# Changing an antibody against a Moraxella transcriptional regulator

The target was a transcriptional regulator from Moraxella, possibly just one domain of it, and the binder was an antibody Fv.

Target sequence: MSQRKAIFDYLMTGQTLDNQKAYKLFNMFCLPQRVSDLRLIYGIPVQSCLINLPNGKRFSSYWLERDYIAKVKAGEIESVWGANLATP

Starting design: VH: EVKLVESGGGLVKPGGSLKLSCAASGFTLREFLMSWVRQTPEKRLEWVVSIAISNNIKYLDSVKGRFTVSRDNARNILYLQMTSLRSEDTAMYFCARVYLDDDKDDGGFDVWGAGTSVTVSS VL: DVLMTQTPLSLPVSLGDQASISCRSSQTLNADDGDTYLDWFLQKPGQSPKLLIYKISNRASGVPDRFSGSGSGTDFTLKISRVEAEDLGVYYCFQFSLTQSTFGGGTKLEIK

Predicted complex (target, then binder):
């Protein structure tokens, strides 16, 4: 399973993803780069925001909107993955 | 062997229509971002349209509403339907694919066709 | 729209020279905190463009290591350490990191 598909499948659960979760779940060190690929090449509307911690550390959190997820699951938006991307 | 072959170019009058085809072989067209890029007689390259793997489509503003990109997955062909053609649409039209590899840094617009010529002239 | 400005427009060289081509964008090229999709192409007469460099500094498959790309923000550079005859042609930069994708105007690398 590609890193981009693994990220997409995780985000489709409605959960947020960040660098720590990506490392823990997927042994992945390049989450921001893979999100850029998903946005630009795959055309997937991955949302993000910068989280500032009290200790001065900062990290990005990524997610898919609930409305987008629901439309994909309902077949209103074509799935982006596998040989069956557009198949209902 | 990965290959793209454009066809359907020609001479048309302003306001006319043409449909360009880009036949892909050696890979599945649907699994890649595909673009049409044109080169003017002045040798400027202009991005025209991209269709992402999700089928999200982005057009150059000056062609929006006049050009329509589409894919025939069964035949592995990318199309560009052009209508309301103008003299500034005169160009060599290329199709190109974006390759990405999870395990390597190979990427970008790595495969281009040889182009098909479109001339819009009174 | 993001304007991509290449300099010089023409770069005459002798074989074996070092060459440097500049590409500047009207806006900072970033896709969030991710990669910047700035590519370099070489087009020889009568041919389609050929990818040399993608994402600023990554050489495409089969591209000699005498080609290198660098830069950030709005300023990007392609360097050729020793120009060979096969390197002659027109070089284009291209940005794919924004909503519209744009090419630079081209730089012709030619023999003095």
């Amino acid at each position: 399973m590609s890193q981009r598909k693994a990220i997409f499948d995780y985000l489709m659960t409605g959960q947020t993803l960040d660098n720590q979760k990506a490392y823990k779940l997927f042994n992945m060190f390049c989450l921001p780069q893979r999100v850029s690929d998903l946005r630009l090449i795959y055309g997937i509307p991955v949302q993000s925001c910068l989280i500032n911690l009290p200790n001065g550390k900062r990290f990005s959190s990524y997610w898919l909107e609930r409305d987008y997820i629901a439309k994909v699951k309902a077949g209103e938006i074509e799935s982006v993955w596998g040989a069956n991307l557009a198949t209902p | 062997e990965v290959k793209l072959v454009e066809s359907g170019g020609g001479l048309v009058k302003p306001g006319g229509s043409l449909k360009l085809s880009c036949a892909a072989s050696g890979f599945t067209l649907r699994e890649f971002l595909m673009s049409w890029v044109r080169q003017t007689p002045e040798k400027r390259l202009e991005w025209v349209v991209s269709i992402a793997i999700s089928n999200n489509i982005k057009y150059l503003d000056s062609v929006k509403g006049r050009f329509t990109v589409s894919r025939d997955n069964a035949r592995n062909i990318l199309y560009l339907q052009m209508t309301s053609l103008r003299s500034e649409d005169t160009a060599m039209y290329f199709c190109a694919r974006v390759y990405l590899d999870d395990d390597k840094d190979d990427g970008g617009f790595d495969v281009w066709g040889a182009g098909t010529s479109v001339t819009v002239s009174s | 729209d993001v304007l991509m400005t290449q300099t010089p427009l023409s770069l005459p060289v002798s074989l074996g020279d070092q060459a440097s081509i500049s590409c500047r964008s009207s806006q900072t090229l970033n896709a969030d905190d991710g990669d910047t999709y700035l590519d370099w192409f070489l087009q020889k007469p009568g041919q389609s463009p050929k990818l040399l460099i993608y994402k600023i500094s990554n050489r495409a498959s089969g591209v000699p290591d005498r080609f290198s790309g660098s830069g950030s923000g709005t300023d990007f550079t392609l360097k050729i350490s020793r120009v060979e005859a096969e390197d002659l042609g027109v070089y284009y930069c291209f940005q794919f990191s924004l909503t519209q994708s744009t090419f630079g105007g081209g730089t012709k690398l030619e023999i003095k």

The site centred on a helical stretch from P32 to Y42, which mixed charged residues with the nonpolar L40 and I41. Around it lay S2 and R4 near the N-terminus, the strand residue S60, and the loop residues G43, E78 and V80.

Binder residues carry H: or L: for the heavy or light chain, target residues have no prefix, and numbering is sequential along each chain. Each step was compared with the working design, the best up to that point. All structures and binding effects here were computed, so experiments might show something different.

## Step 1: H:D102W

H:D102, in CDR-H3, packed against S2 and formed a salt bridge with R4. With tryptophan there, the model indicated impaired binding, and the change was dropped. No reliable pose emerged. Trading a small carboxylate for a bulky neutral ring probably suited the positively charged R4 poorly.

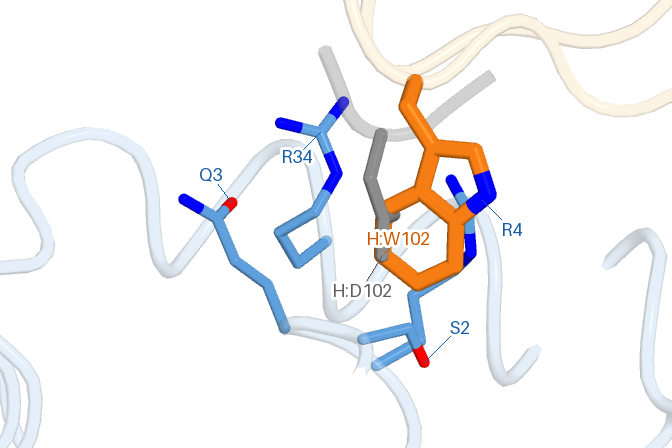
H:D102W overlaid on the earlier pose near S2, Q3, R4 and R34, with the old side chain gray, the new one orange and target residues blue. Dashes in these pictures mark polar contacts in a single prediction; the text goes by what most predictions agree on, which may be fewer bonds.

## Step 2: H:L100N and L:Y37W

H:L100, in CDR-H3, lay against R4, D37, I41 and Y42. L:Y37, in CDR-L1, hydrogen-bonded to D37 and packed on L40 and I41. Carrying both changes, the binder was predicted to bind better, and it became the working design.

H:N100 hydrogen-bonded to Y42, while L:W37 still covered L40 and I41 and now hydrogen-bonded to S36. An amide may suit the partly polar surroundings better than leucine, and an indole offers a broader nonpolar face, but neither change was tested alone.

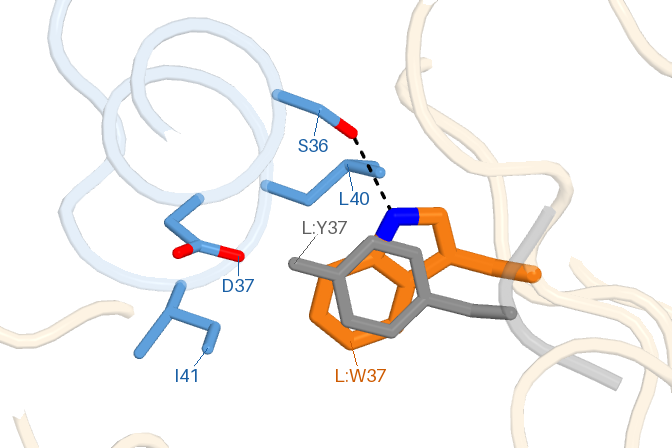
L:Y37W beside S36, D37, L40 and I41.

## Step 3: H:D101T

H:D101, in CDR-H3, only grazed R4. The predicted effect of threonine was that binding became neither stronger nor weaker, so aspartate stayed. H:T101 made no lasting contact, suggesting that this side chain contributed little.

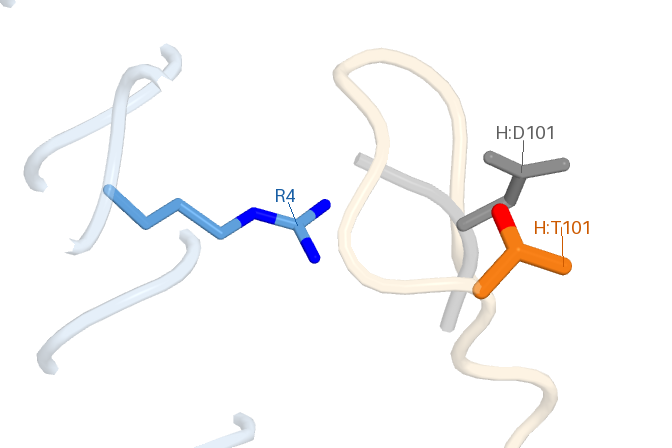
H:D101T near R4.

## Step 4: H:S54K and H:N100D

H:S54, in CDR-H2, paired its backbone with that of Y42 and also hydrogen-bonded to the backbone of Y42 and G43. H:N100 hydrogen-bonded to Y42. With both changes in place, the target was predicted to be engaged less well, and the pair was discarded.

The binder took a different pose, with H:K54 against L25 and F26, backbone-bonded to L25, and H:D100 in a salt bridge with K24. Either new charge might have disfavored the original arrangement around Y42.

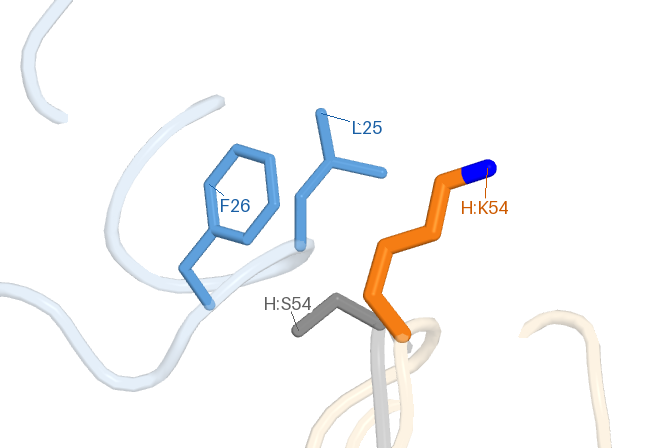
H:S54K beside L25 and F26, with the earlier binder overlaid on the variant's pose.

## Step 5: H:N100D and H:D105E

In CDR-H3, H:N100 hydrogen-bonded to Y42 and H:D105 formed a salt bridge with R34. With these changes in place, predicted binding was far weaker, and neither was kept.

The model could not place the binder with confidence. H:N100D had now appeared in two weaker variants, perhaps because it brought negative charge near D37, though the longer H:E105 might also have misplaced its salt bridge.

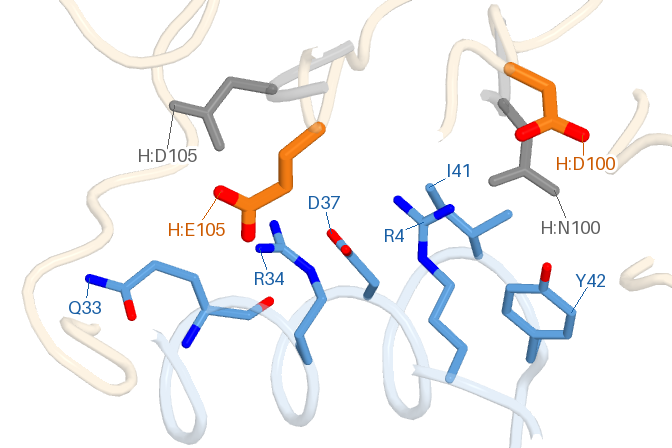
H:D105E and H:N100D overlaid on the earlier pose near R4, R34, D37, I41 and Y42.

## Step 6: H:R30Y and H:I53R

H:R30, in CDR-H1, formed a salt bridge with E78. H:I53, in CDR-H2, packed on I41 and Y42 and shared a backbone hydrogen bond with I41. The changes made the modelled binder much less sticky toward the target and were set aside.

No dependable pose was found. Tyrosine could not supply the charge for E78, and arginine put a charge where nonpolar packing had been, so either could have been responsible.

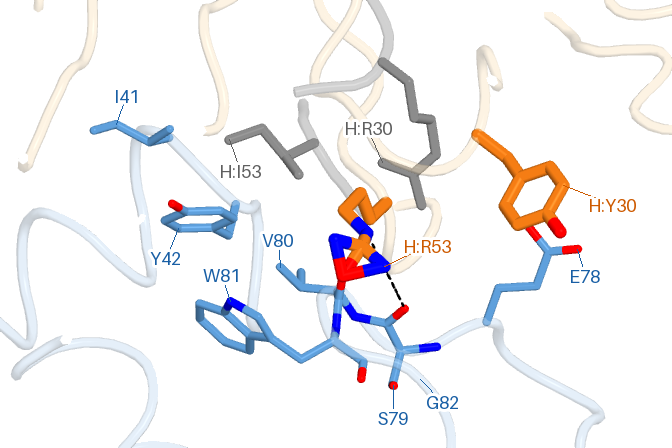
H:I53R and H:R30Y near I41, Y42, E78 and V80.

## Step 7: H:I53G and H:D101K

H:I53 rested on I41 and Y42, with its backbone bonded to I41, while H:D101 brushed R4. The model indicated greatly impaired binding for this pair, and the working design stood.

The pose was again uncertain. Since threonine had been tolerated at H:101, suspicion fell on the lost isoleucine packing, although lysine might also have been repelled by R4.

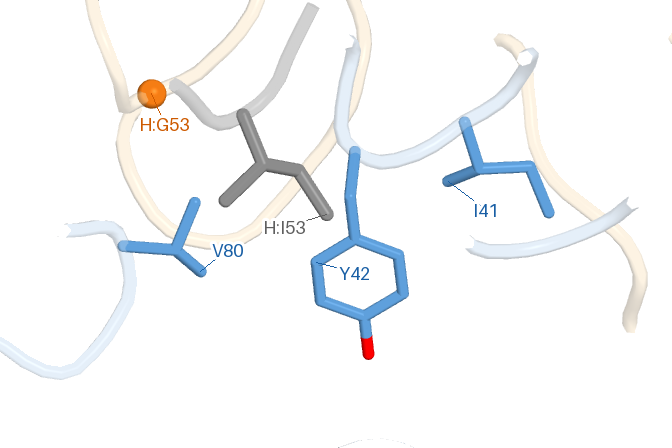
H:I53G overlaid on the earlier pose near I41, Y42 and V80.

## Step 8: H:N55D and L:D32G

H:N55, in CDR-H2, hydrogen-bonded to E78, and L:D32, in CDR-L1, formed a salt bridge with R39. Carrying both changes, the binder was predicted to bind far more poorly, so they were dropped.

No convincing complex formed in the model. Glycine removed the charge facing R39, and aspartate could have repelled E78. Either or both may have mattered.

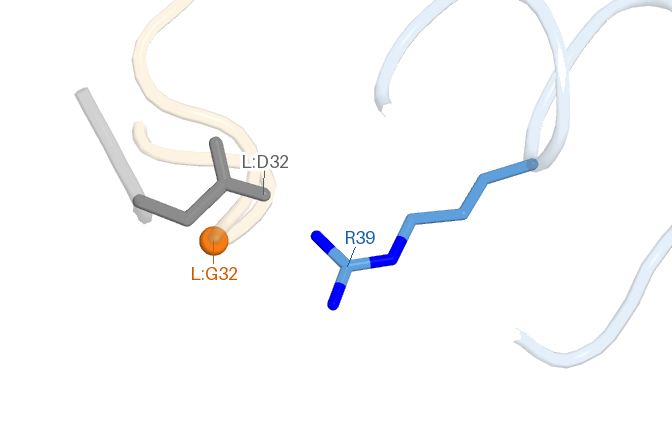
L:D32G overlaid on the earlier pose near R39.

## Step 9: H:N56S and L:W37Y

H:N56, in CDR-H2, packed against G43, while L:W37 covered L40 and I41 and hydrogen-bonded to S36. The predicted effect was much weaker binding, and the pair was not kept.

The binder had no well-defined pose. Losing the indole may have hurt, but the starting design had docked with tyrosine there, so the serine or the combination with H:N100 may also have played a part.

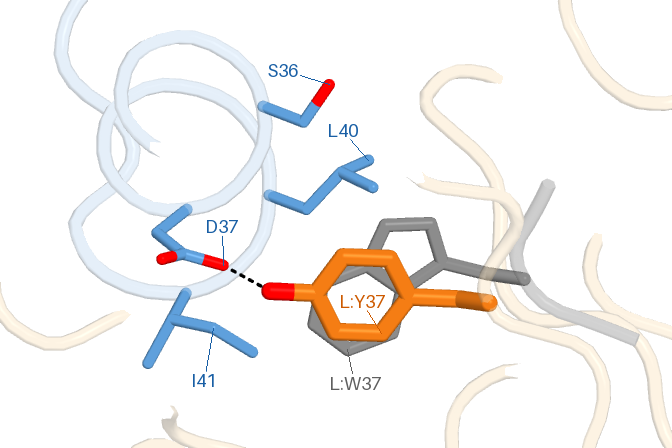
L:W37Y beside S36, D37, L40 and I41.

## Step 10: H:D105S and L:D32P

H:D105 formed a salt bridge with R34, and L:D32 formed one with R39. With both replaced, the target was predicted to be engaged far less well, and the aspartates stayed.

The model settled on no trustworthy pose. Both arginines had lost these acidic partners, a plausible cause, and proline might also have distorted CDR-L1.

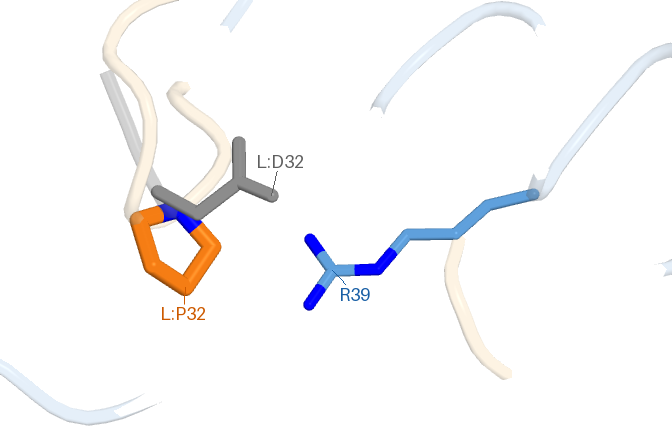
L:D32P overlaid on the earlier pose near R39.

## Step 11: H:N56K and L:D33E

H:N56 lay against G43, and L:D33, in CDR-L1, only skimmed P32 and Q33 in the working design. With these changes in place, predicted binding was stronger, and both were carried forward.

H:K56 still packed on G43, while L:E33 hydrogen-bonded to S60 and made a backbone hydrogen bond with Y62. Nearby, L:G34 gained a backbone hydrogen bond with R39, and L:D35 left Q33 and the like-charged D37 for a salt bridge with R39. Glutamate's longer reach may have reseated the loop, though a contribution from lysine could not be excluded.

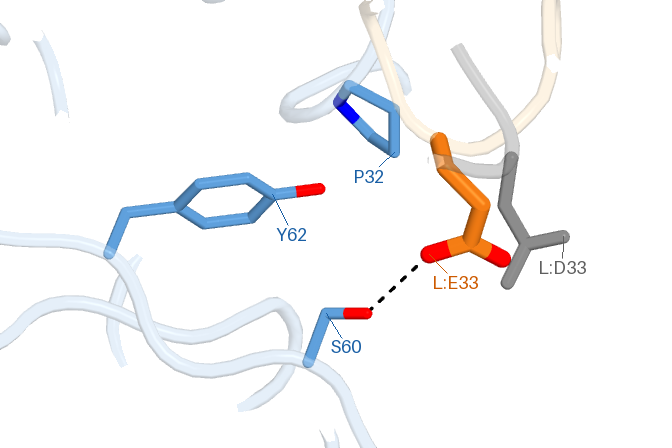
L:D33E beside P32, S60 and Y62.

## Step 12: H:D106S

H:D106, in CDR-H3, made only glancing contact with R4 and D37. Serine made the modelled binder stickier toward the target and joined the working design.

H:S106 lightly touched R4, D37 and I41, and the bond between L:G34 and R39 disappeared. These contacts explained little, but removing a negative charge near D37 may have eased repulsion.

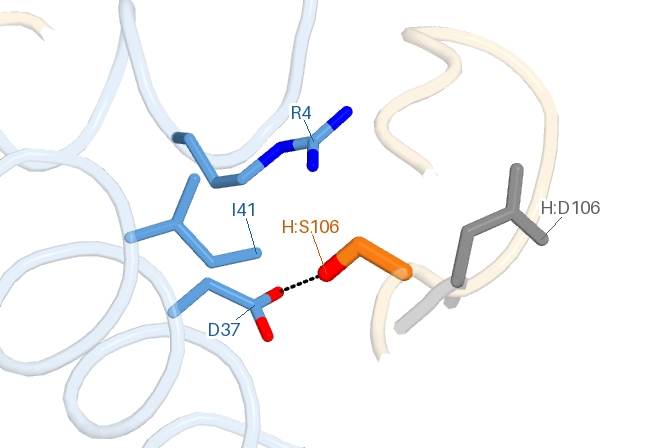
H:D106S near R4, D37 and I41.

## Step 13: H:R30S and H:S54V

H:R30 formed a salt bridge with E78, and H:S54 hydrogen-bonded to the backbone of Y42 and G43. The model indicated impaired binding with serine and valine in their places, so both changes were dropped.

H:S30 had no persistent contact. H:V54 kept the backbone pairing with Y42 and packed on Y42, G43 and S79, and L:G34 regained its bond to R39. These gains apparently did not offset the loss of the salt bridge and the H:S54 hydroxyl.

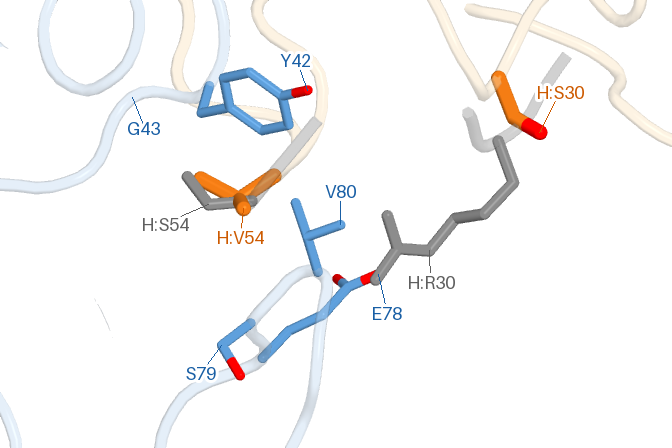
H:S54V and H:R30S near Y42, G43, E78 and S79.

## Step 14: L:L98V

L:L98, in CDR-L3, packed against R39 and L40. Carrying valine, the binder was essentially unchanged in predicted binding, and leucine was retained. L:V98 touched the same residues, so a shorter nonpolar side chain seemed sufficient.

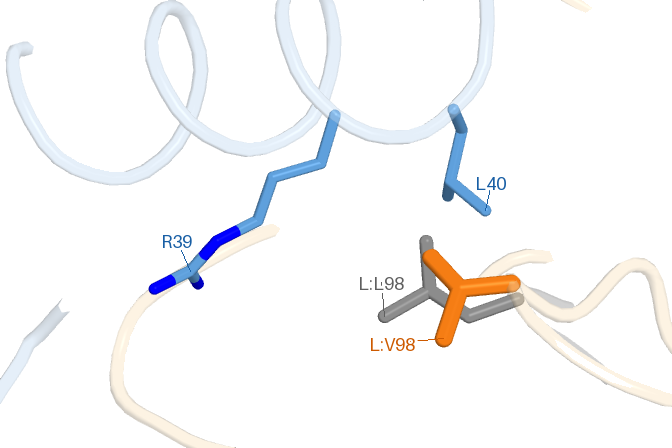
L:L98V beside R39 and L40.

## Step 15: H:N55G and L:F96M

H:N55 hydrogen-bonded to E78, and L:F96, in CDR-L3, packed on L40. The predicted effect of the pair was stronger binding, and both were kept.

H:G55 made no regular contact, and L:M96 only grazed L40 and I41, so the contacts did not explain the gain. The hydrogen bond from H:N55 appeared dispensable, which made its loss an unlikely explanation for step 8.

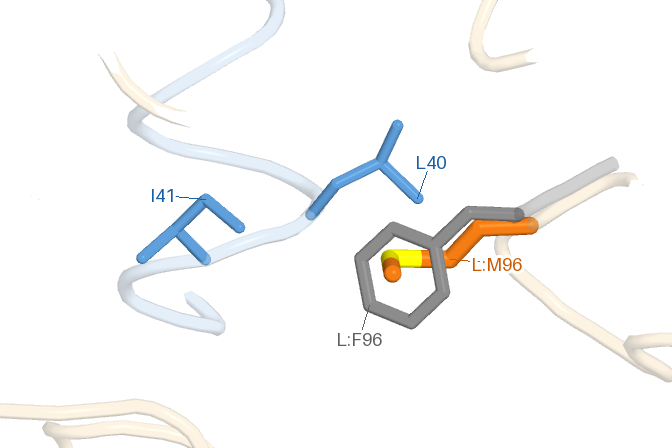
L:F96M beside L40 and I41.

## The final design

The best design came from step 15 and carried H:N55G, H:N56K, H:L100N, H:D106S, L:D33E, L:Y37W and L:F96M. It was predicted to bind far better than the start, with a confidently modelled interface.

Final sequence: VH: EVKLVESGGGLVKPGGSLKLSCAASGFTLREFLMSWVRQTPEKRLEWVVSIAISGKIKYLDSVKGRFTVSRDNARNILYLQMTSLRSEDTAMYFCARVYNDDDKDSGGFDVWGAGTSVTVSS VL: DVLMTQTPLSLPVSLGDQASISCRSSQTLNADEGDTWLDWFLQKPGQSPKLLIYKISNRASGVPDRFSGSGSGTDFTLKISRVEAEDLGVYYCFQMSLTQSTFGGGTKLEIK

In this complex, H:S106 hydrogen-bonded to R4, and H:D102 to S2 and Y42. L:D35 was back beside Q33 and D37, so its shift in step 11 had not lasted.

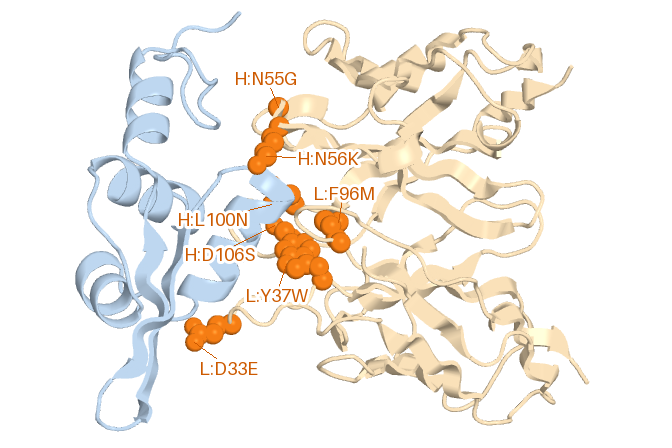
The whole final complex, with the target pale blue, the binder pale orange and side chains that differ from the start as orange spheres.

## What this target wants from a binder

The predictions favored nonpolar cover over L40, I41 and Y42, supplied by H:L33, H:I53, H:V98, L:W37 and L:L98, where valine also served. They favored small polar groups along the edge of that patch: H:S54 for the backbone of Y42 and G43, H:N100 for Y42, and an uncharged H:S106 near R4 and D37.

Around this core, the favored designs kept complementary charges, with H:R30 facing E78, L:D32 facing R39, L:K55 facing D37 and H:D102 near R4. They also retained H:D105, earlier paired with R34, and had glutamate at L:33 reaching S60.

The clearest thing to avoid was tryptophan at H:102. Predicted binding also fell whenever H:R30, H:I53, H:S54, L:D32 or H:D105 was replaced, or aspartate was placed at H:100. Those changes always came in pairs, so each position's individual importance remained an inference.